# Recognizing an alanine-rich helical surface on a Streptomyces isomerase

A surface made largely of alanine, glycine and leucine offers a binder few side chains to hydrogen bond with, so recognition must rely on close nonpolar fit while accommodating the charged groups nearby. That is the problem facing a nanobody (VHH) at this site on an isomerase from Streptomyces termitum. All structures and outcomes here are computed predictions, and none has been confirmed by experiment.

Target sequence: MPQIAVDHSAPLDRRGFALALHALLAEATGVPAAACTTRFRRVEEAFTGTGTAERAVAHVDIVLRYGRHDDAKRRISKAVLALLRGHLAPPGDARLSVEIRDFENSYVEG

Starting nanobody: EVQLVESGGGVVQPGGSLRLSCVASRITLSDHPVAWYRQTPGNQRDWLATILTEDMKLYADSVKGRFTVSRDNAKNTVYLQMNSLRPEDTALYYCRDQDNGYWGQGTLVTVSS

A model of the two together, with the target as the first chain:
């Protein structure tokens, strides 16, 4: 079942993003939105680029069951990136990123 | 000054329908993700629906199958068609342009028997 972690220092509409993200993943993968779990982790400090000024960040790490081609994962990642940008609250110049990975065969849930 | 204006709210009986409109001025919505939220007193705004692209429309489980989001680019307007309304749908409804983050003042929907 989809496991999502969001690391962010940028102000974010967490609840709105999580619910919209779960709906997006359901549309893109066919997995029910109710099967998705999103955890938010606050980034205390981030340095980007040359390090001369701290820039806000948000990174979304999505783990799905295997079996999708890279092209499909890239299309989903692009949609998630657009969704993430739209949930910045307020909008701002944050460094945003999204990655989709496959579960290893050792994955179990309780 | 950029404005989003919601309209179409009103009083309706359970099972009824309403169509909300979100009209933008001084910006073009045609390429923007637009989302609908609702809020009851004392609570956070709840996400309901997003038109992310013409081929990707997203819905919260609580409204999926009853609400439909759509866009009319010629009118610079995004719609929320609400069918099979229930008393729980009573709220102040907002649209949001996700590229700019602007909110309107909202339009009130009251569903009462």
């Amino acid at each position: 079942m989809p496991q999502i972690a969001v690391d962010h220092s940028a102000p974010l509409d967490r609840r709105g993003f999580a619910l919209a993200l779960h709906a997006l993943l359901a549309e893109a993968t066919g997995v029910p939105a109710a099967a998705c779990t999103t955890r938010f982790r606050r980034v205390e400090e981030a340095f980007t680029g040359t390090g001369t000024a701290e820039r806000a960040v948000a990174h979304v790490d999505i783990v799905l069951r295997y079996g999708r081609h890279d092209d499909a994962k890239r299309r989903i990642s692009k949609a998630v990136l657009a969704l993430l940008r739209g949930h910045l609250a307020p909008p701002g110049d944050a460094r945003l990123s999204v990655e989709i990975r496959d579960f290893e065969n050792s994955y179990v849930e309780g | 000054e950029v404005q989003l204006v919601e309209s179409g709210g009103g009083v309706v009986q359970p099972g009824g329908s309403l169509r909300l409109s979100c009209v933008a001025s001084r910006i073009t919505l045609s390429d923007h993700p637009v989302a609908w939220y609702r809020q009851t007193p004392g609570n956070q705004r709840d996400w309901l629906a997003t038109i992310l692209t013409e081929d990707m429309k997203l819905y919260a489980d609580s409204v999926k199958g009853r609400f439909t989001v759509s866009r009319d680019n010629a009118k610079n307007t995004v719609y929320l068609q609400m069918n099979s309304l229930r008393p729980e749908d009573t709220a102040l409804y907002y649209c949001r342009d996700q590229d700019n983050g602007y909110w309107g003042q909202g339009t009130l929907v009251t569903v009462s028997s």

Residues are numbered sequentially along each chain, without an antibody numbering scheme.

In the starting model, the binder's Trp47, Met56 and Leu58 cover a helical patch formed by target Leu19, Ala20, Ala23, Leu24 and Glu27. Framework residues Asp46 and Lys64 form salt bridges with target Arg15 and Glu27, respectively, and Tyr37 hydrogen bonds to target Asp13. Along a second helix, binder Leu52 meets target Ala79, while CDR3 reaches target Gly86 and His87. Each mutant is made from the running best and compared with it.

## CDR3 and the end of the second helix

Arg96Thr replaces a binder arginine that hydrogen bonds to the backbone of target Gly86. The mutant comes out behind the starting design in the prediction. It cannot be placed reliably on the target, so its contacts are unknown, but threonine is probably too short to make the same bond.

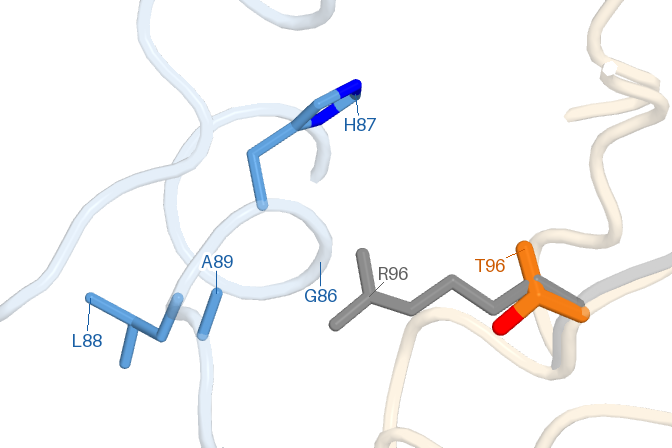
Arg96Thr laid onto the earlier pose near target Gly86, His87, Leu88 and Ala89, with the old side chain gray, the new one orange and target residues blue. These views use one predicted model apiece and draw its polar contacts as dashes; a bond that most other predictions lack is treated as absent in the text.

Gly101Ala adds a methyl group where CDR3 only grazes target Pro91. The substitution is predicted to improve binding and is carried forward. Alanine's contact with Pro91 is just as marginal, so the gain may come from restricting a flexible backbone.

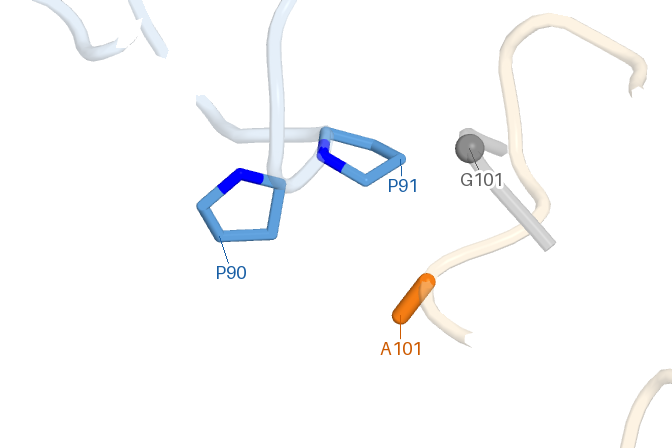
Gly101Ala beside target Pro90 and Pro91, with the old binder laid onto the new pose.

## CDR2 between the helices

In the running best, binder Leu52 rests against target Leu24, Ala82 and Leu83, and Leu52Phe puts an aromatic ring in its place. This mutant scores below its parent. Phenylalanine meets Ala79, Ala82 and Leu83 but no longer Leu24, while binder Trp47 gains target Ala23. The flat, rigid ring may fit between the helices less well than leucine's branched tip.

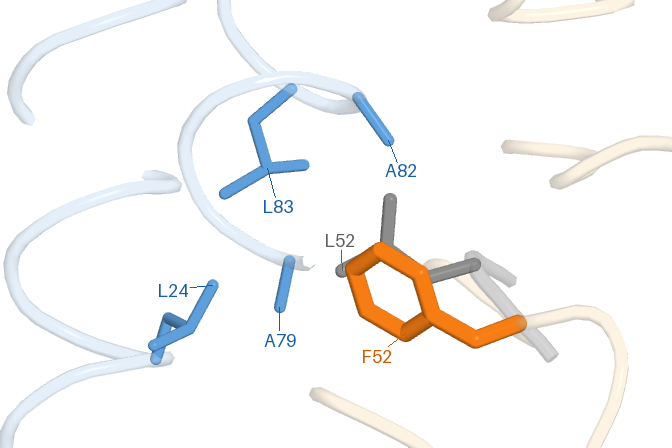
Leu52Phe among target Leu24, Ala79, Ala82 and Leu83.

## CDR3 along target Arg85 and Pro91

Asp99Glu lengthens an acidic binder side chain that brushes target Pro91. The change is predicted to destabilize the complex. Glutamate finds no lasting partner, although binder Leu52 picks up target Ala79. Since the charge is conserved, the cost plausibly lies in the geometry of the loop.

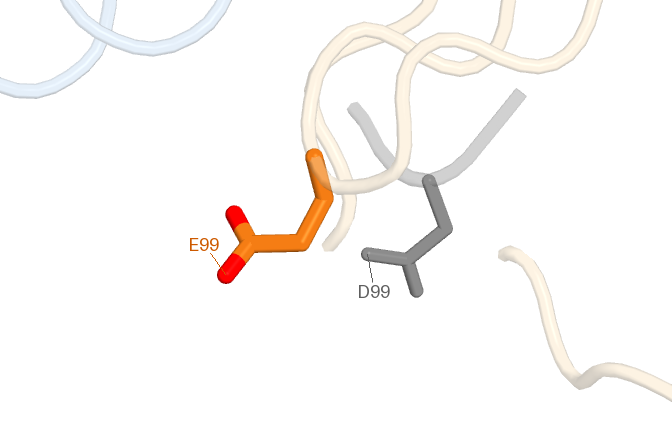
Asp99Glu, with the old binder laid onto the new pose and no target residue near enough to draw.

Binder Gln98 now lies against target Arg85, and Gln98Val exchanges it for a short, branched hydrocarbon. The prediction puts this mutant far behind. No dependable pose emerges, leaving the loss of glutamine's reach and polar tip as a tentative explanation.

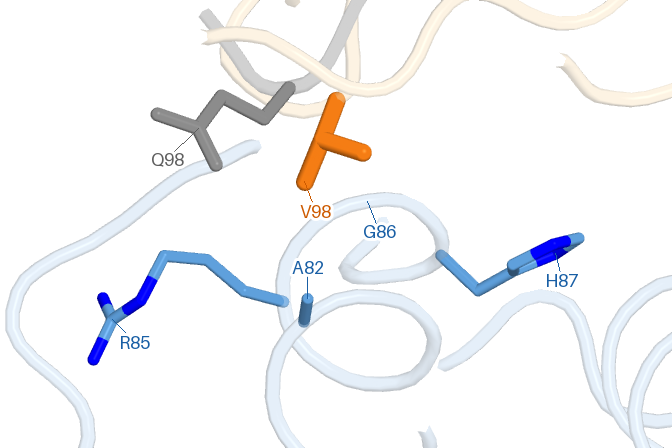
Gln98Val laid onto the earlier pose near target Ala82, Arg85, Gly86 and His87.

Gln98Leu replaces the same glutamine, beside target Arg85, with a nonpolar residue of similar size. A weaker binder is expected. Leucine settles on target Gly86 instead, and binder Trp47 and Met56 gain contacts with target Ala23 and Glu27, respectively. These apparently do not make up for losing a polar side chain along Arg85.

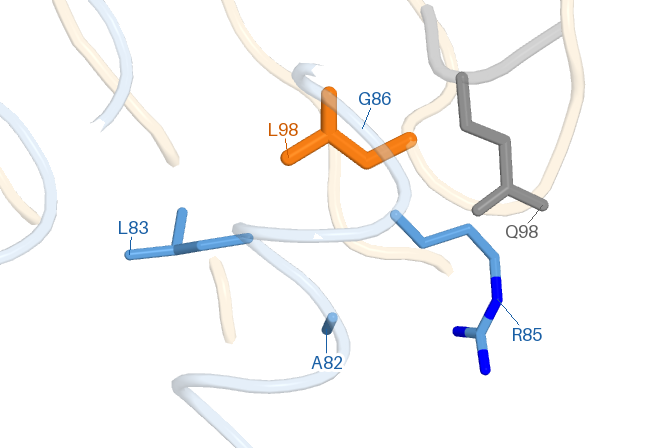
Gln98Leu with target Ala82, Leu83, Arg85 and Gly86.

Asp99Lys reverses the charge of the binder aspartate that skims target Pro91. It scores below the running best. As with glutamate, the new side chain has no steady contact and binder Leu52 gains target Ala79. Similar results from opposite charges suggest that aspartate's short length matters to the loop.

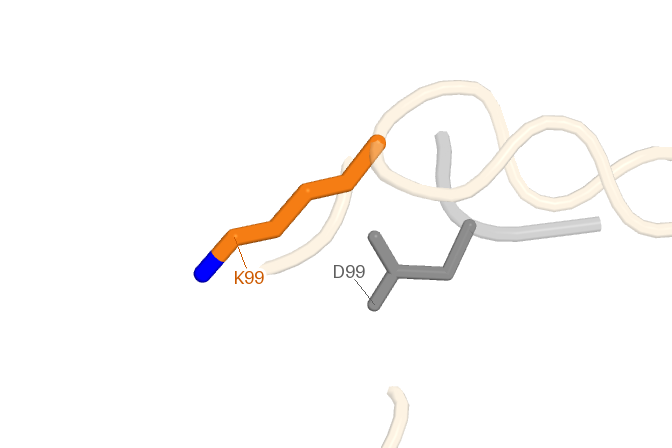
Asp99Lys, with the old binder laid onto the new pose and no target residue within drawing range.

Asn100Phe installs a large ring at another CDR3 position in faint contact with target Pro91. It is predicted to impair binding severely. The ring still hardly reaches Pro91, though binder Ala101 gains target Pro90 and binder Trp47 gains target Ala23. The contacts do not explain the loss, but a bulky group with little target surface to cover may disturb the loop.

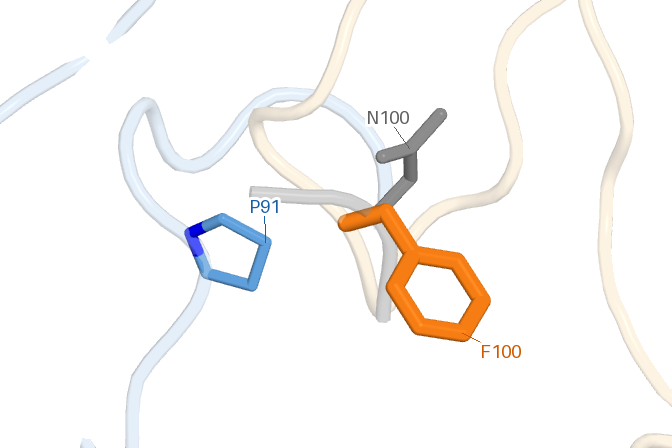
Asn100Phe beside target Pro91.

Asn100Ser shrinks that asparagine at the fringe of target Pro91 while keeping it polar. This mutant comes out ahead in the prediction and becomes the running best, now Asn100Ser/Gly101Ala. Contact with Pro91 stays minimal, so serine may simply be easier for the loop to accommodate.

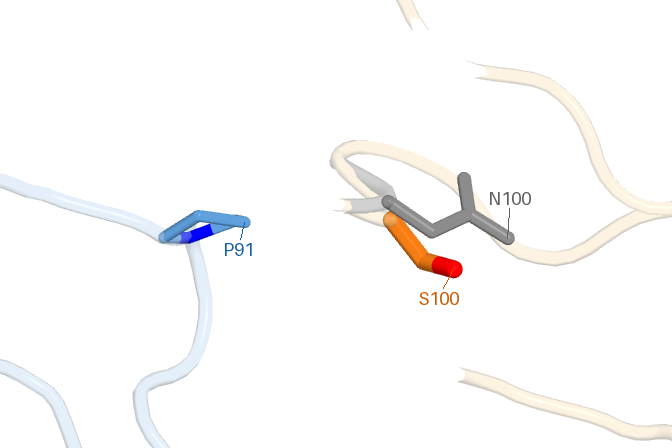
Asn100Ser beside target Pro91.

Ala101Ile enlarges the binder alanine, which lightly touches target Pro90 and Pro91. The mutant is expected to bind more weakly. Isoleucine keeps only a glancing contact with Pro91. A methyl group may be enough to steady this backbone, whereas a branched chain adds bulk without useful packing.

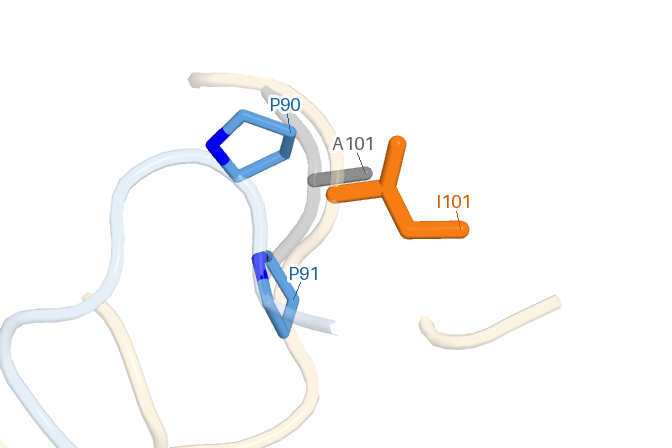
Ala101Ile near target Pro90 and Pro91.

Gln98Met keeps the length and flexibility of the binder side chain lying on target Arg85 but removes its amide. The result scores far below the running best. Methionine moves to target Gly86 and His87. Elsewhere in the binder, Leu52 trades target Leu83 for Ala79, Leu58 gains target Glu27, and Arg96 regains its bond to the Gly86 backbone. As with leucine, leaving Arg85 seems to cost more than the new contacts repay.

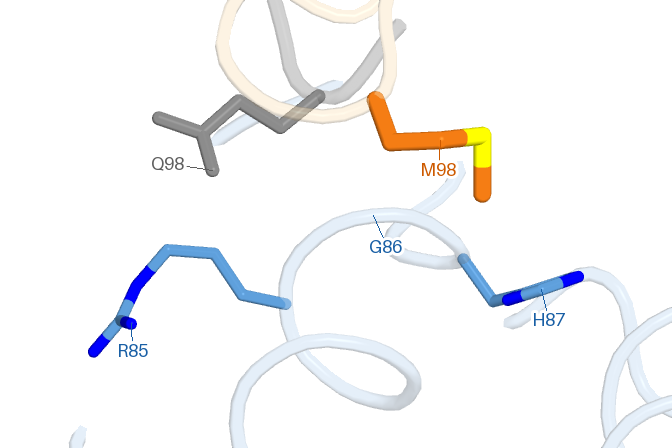
Gln98Met with target Arg85, Gly86 and His87.

## The second helix around target Leu83 and Arg85

Leu52Gly removes the CDR2 side chain that bridges target Leu24 and Leu83. It is predicted to destabilize the complex greatly. Glycine holds no persistent contact, and the nanobody adopts a different pose, which suggests that the leucine helps to position the binder across the two helices.

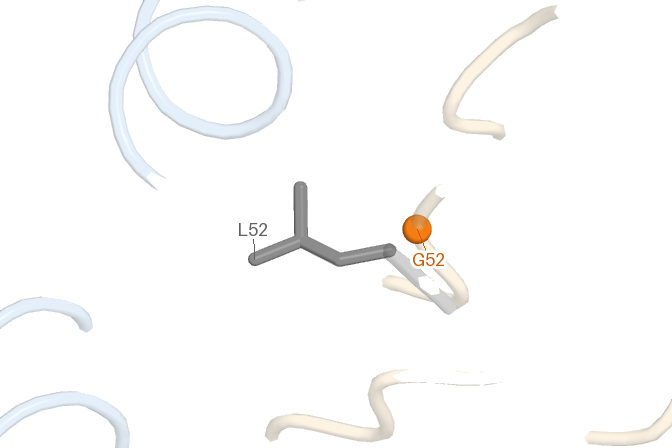
Leu52Gly, with the old binder laid onto the new pose and no target residue close enough to show.

Gln98Arg introduces a positive charge where the binder's glutamine leans on target Arg85. The mutant is expected to be a stronger binder, and the substitution joins Ser100 and Ala101 in the running best. Arginine preserves the packing on Arg85 despite bringing like charges together. Arginines can associate through their aliphatic stems or flat guanidinium groups while water screens the charges, and such an arrangement may apply here.

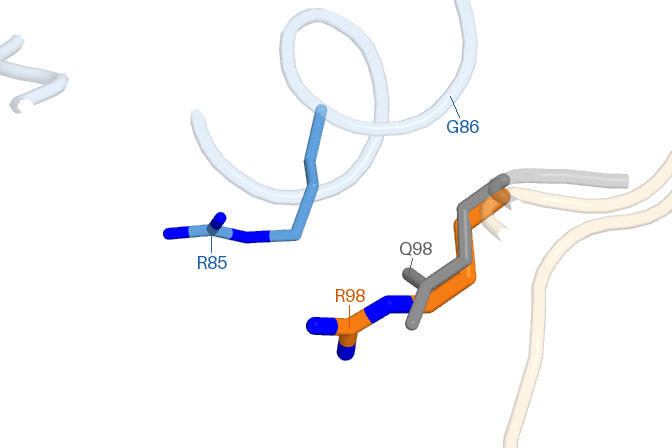
Gln98Arg with target Arg85 and Gly86.

Leu52Met unbranches the binder leucine, which at this stage contacts target Ala79 and Leu83. The prediction places it behind the running best. Methionine touches the same pair, while binder Met56 loses target Leu24 and binder Leu58 gains target Glu27. A more flexible chain may support the neighboring nonpolar packing less well.

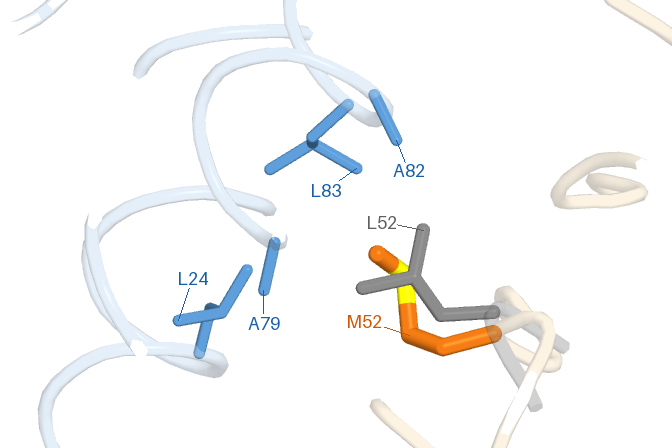
Leu52Met among target Leu24, Ala79, Ala82 and Leu83.

Arg98Pro swaps the binder arginine alongside target Arg85 for a compact ring that constrains the backbone. Predicted binding is heavily impaired. Proline contacts target Gly86 in place of Arg85, as leucine and methionine do at this position, and it may also distort CDR3.

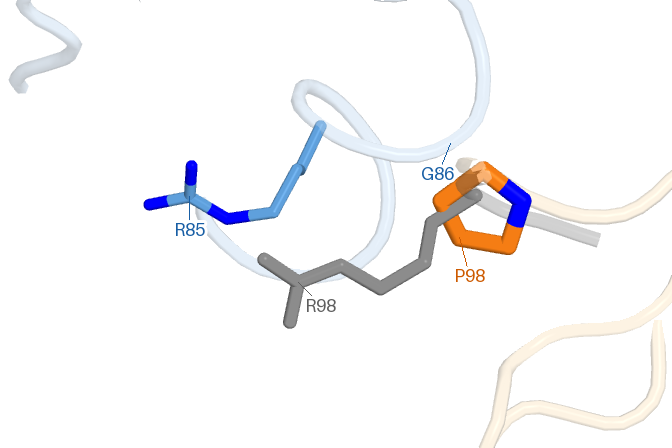
Arg98Pro with target Arg85 and Gly86.

## CDR2 on the first helix

Leu58Gly strips away the binder side chain covering target Ala23 and Leu24. This mutant falls far behind in the prediction, and its placement on the target is uncertain. Lost nonpolar contact is a likely cause, perhaps compounded by a looser backbone.

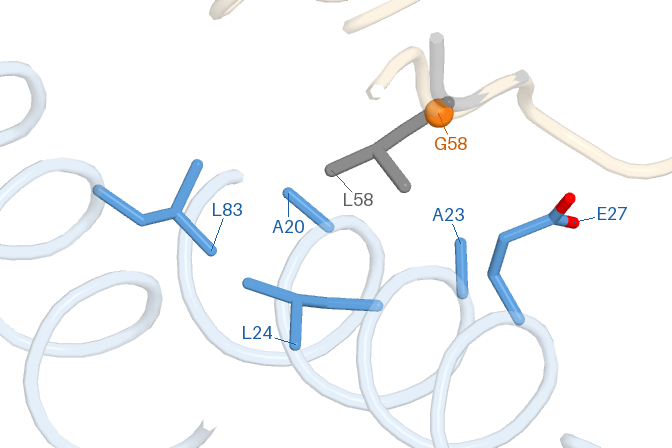
Leu58Gly laid onto the earlier pose near target Ala20, Ala23, Leu24, Glu27 and Leu83.

## CDR3 and CDR1 near target Pro91 and Ala82

Ser100Arg places a long, charged chain where the binder's serine just reaches target Pro91. It scores far below the running best. Arginine makes the same slight contact, so the direct interactions give no explanation. Taken with phenylalanine, asparagine and serine, the result suggests that this loop position favors small residues.

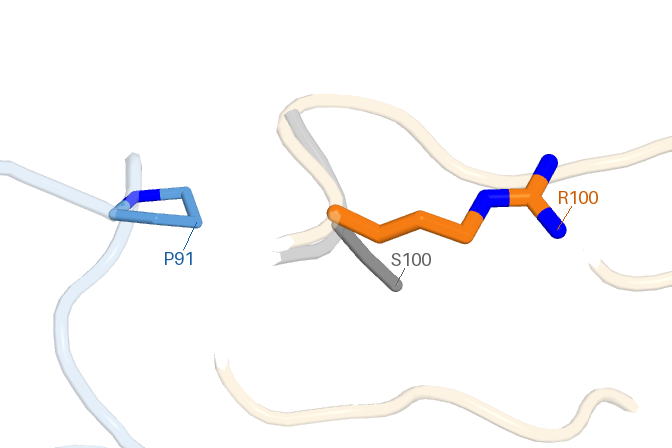
Ser100Arg beside target Pro91.

Pro33Leu replaces the CDR1 proline that sits on target Ala82. The substitution is predicted to weaken binding. Leucine reaches target Leu83 and Gly86 instead, and binder Leu52 loses its hold on Leu83. The two binder leucines may be competing for one patch, and the loop also gives up proline's rigidity.

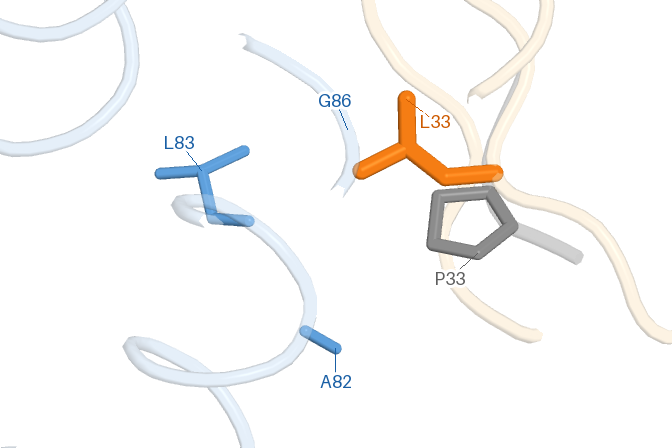
Pro33Leu with target Ala82, Leu83 and Gly86.

## The interface as a whole

The best design overall is Gln98Arg/Asn100Ser/Gly101Ala. It comes out far ahead of the starting nanobody in the prediction, although its interface is modelled with only moderate confidence.

Final sequence: EVQLVESGGGVVQPGGSLRLSCVASRITLSDHPVAWYRQTPGNQRDWLATILTEDMKLYADSVKGRFTVSRDNAKNTVYLQMNSLRPEDTALYYCRDRDSAYWGQGTLVTVSS

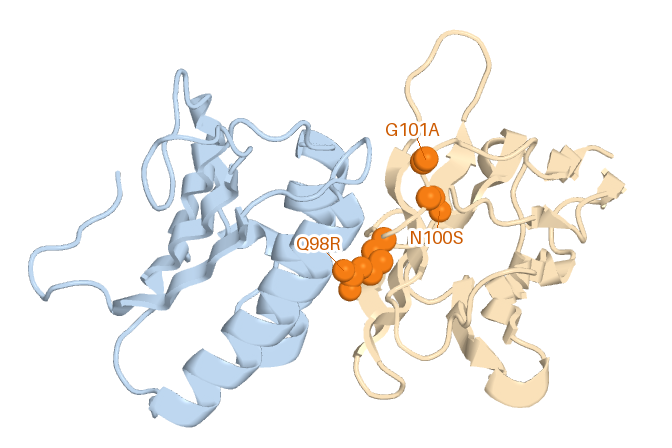
The final complex, with the target pale blue, the binder pale orange and the side chains of Gln98Arg/Asn100Ser/Gly101Ala as orange spheres.

The predictions favor a binder that covers both helices with well-fitted nonpolar side chains. Binder Leu58 lies over target Ala23 and Leu24, Leu52 over target Ala79 and Leu83, and Pro33 over target Ala82. Glycine in place of either leucine is very costly, and neither phenylalanine nor methionine matches leucine at 52.

The model also places binder Trp47 on target Leu19 and Ala20, and binder Met56 on target Leu24. Framework Asp46 pairs with target Arg15, and Tyr37 hydrogen bonds to target Asp13 and His87. No mutant varies these binder residues, so their importance is inferred from contacts alone.

In CDR3, the predictions favor a long side chain with a polar end at 98, lying against target Arg85, with arginine preferred to glutamine despite its charge. They also favor keeping Arg96, although its starting hydrogen bond is absent from the final model. Near target Pro91, where direct contact is scant, the preferred binder residues are compact: Asp99, Ser100 and Ala101. The changes to avoid are nonpolar residues at 98, longer or bulkier ones at 99 to 101, and any that strip away or crowd the leucines facing the helices.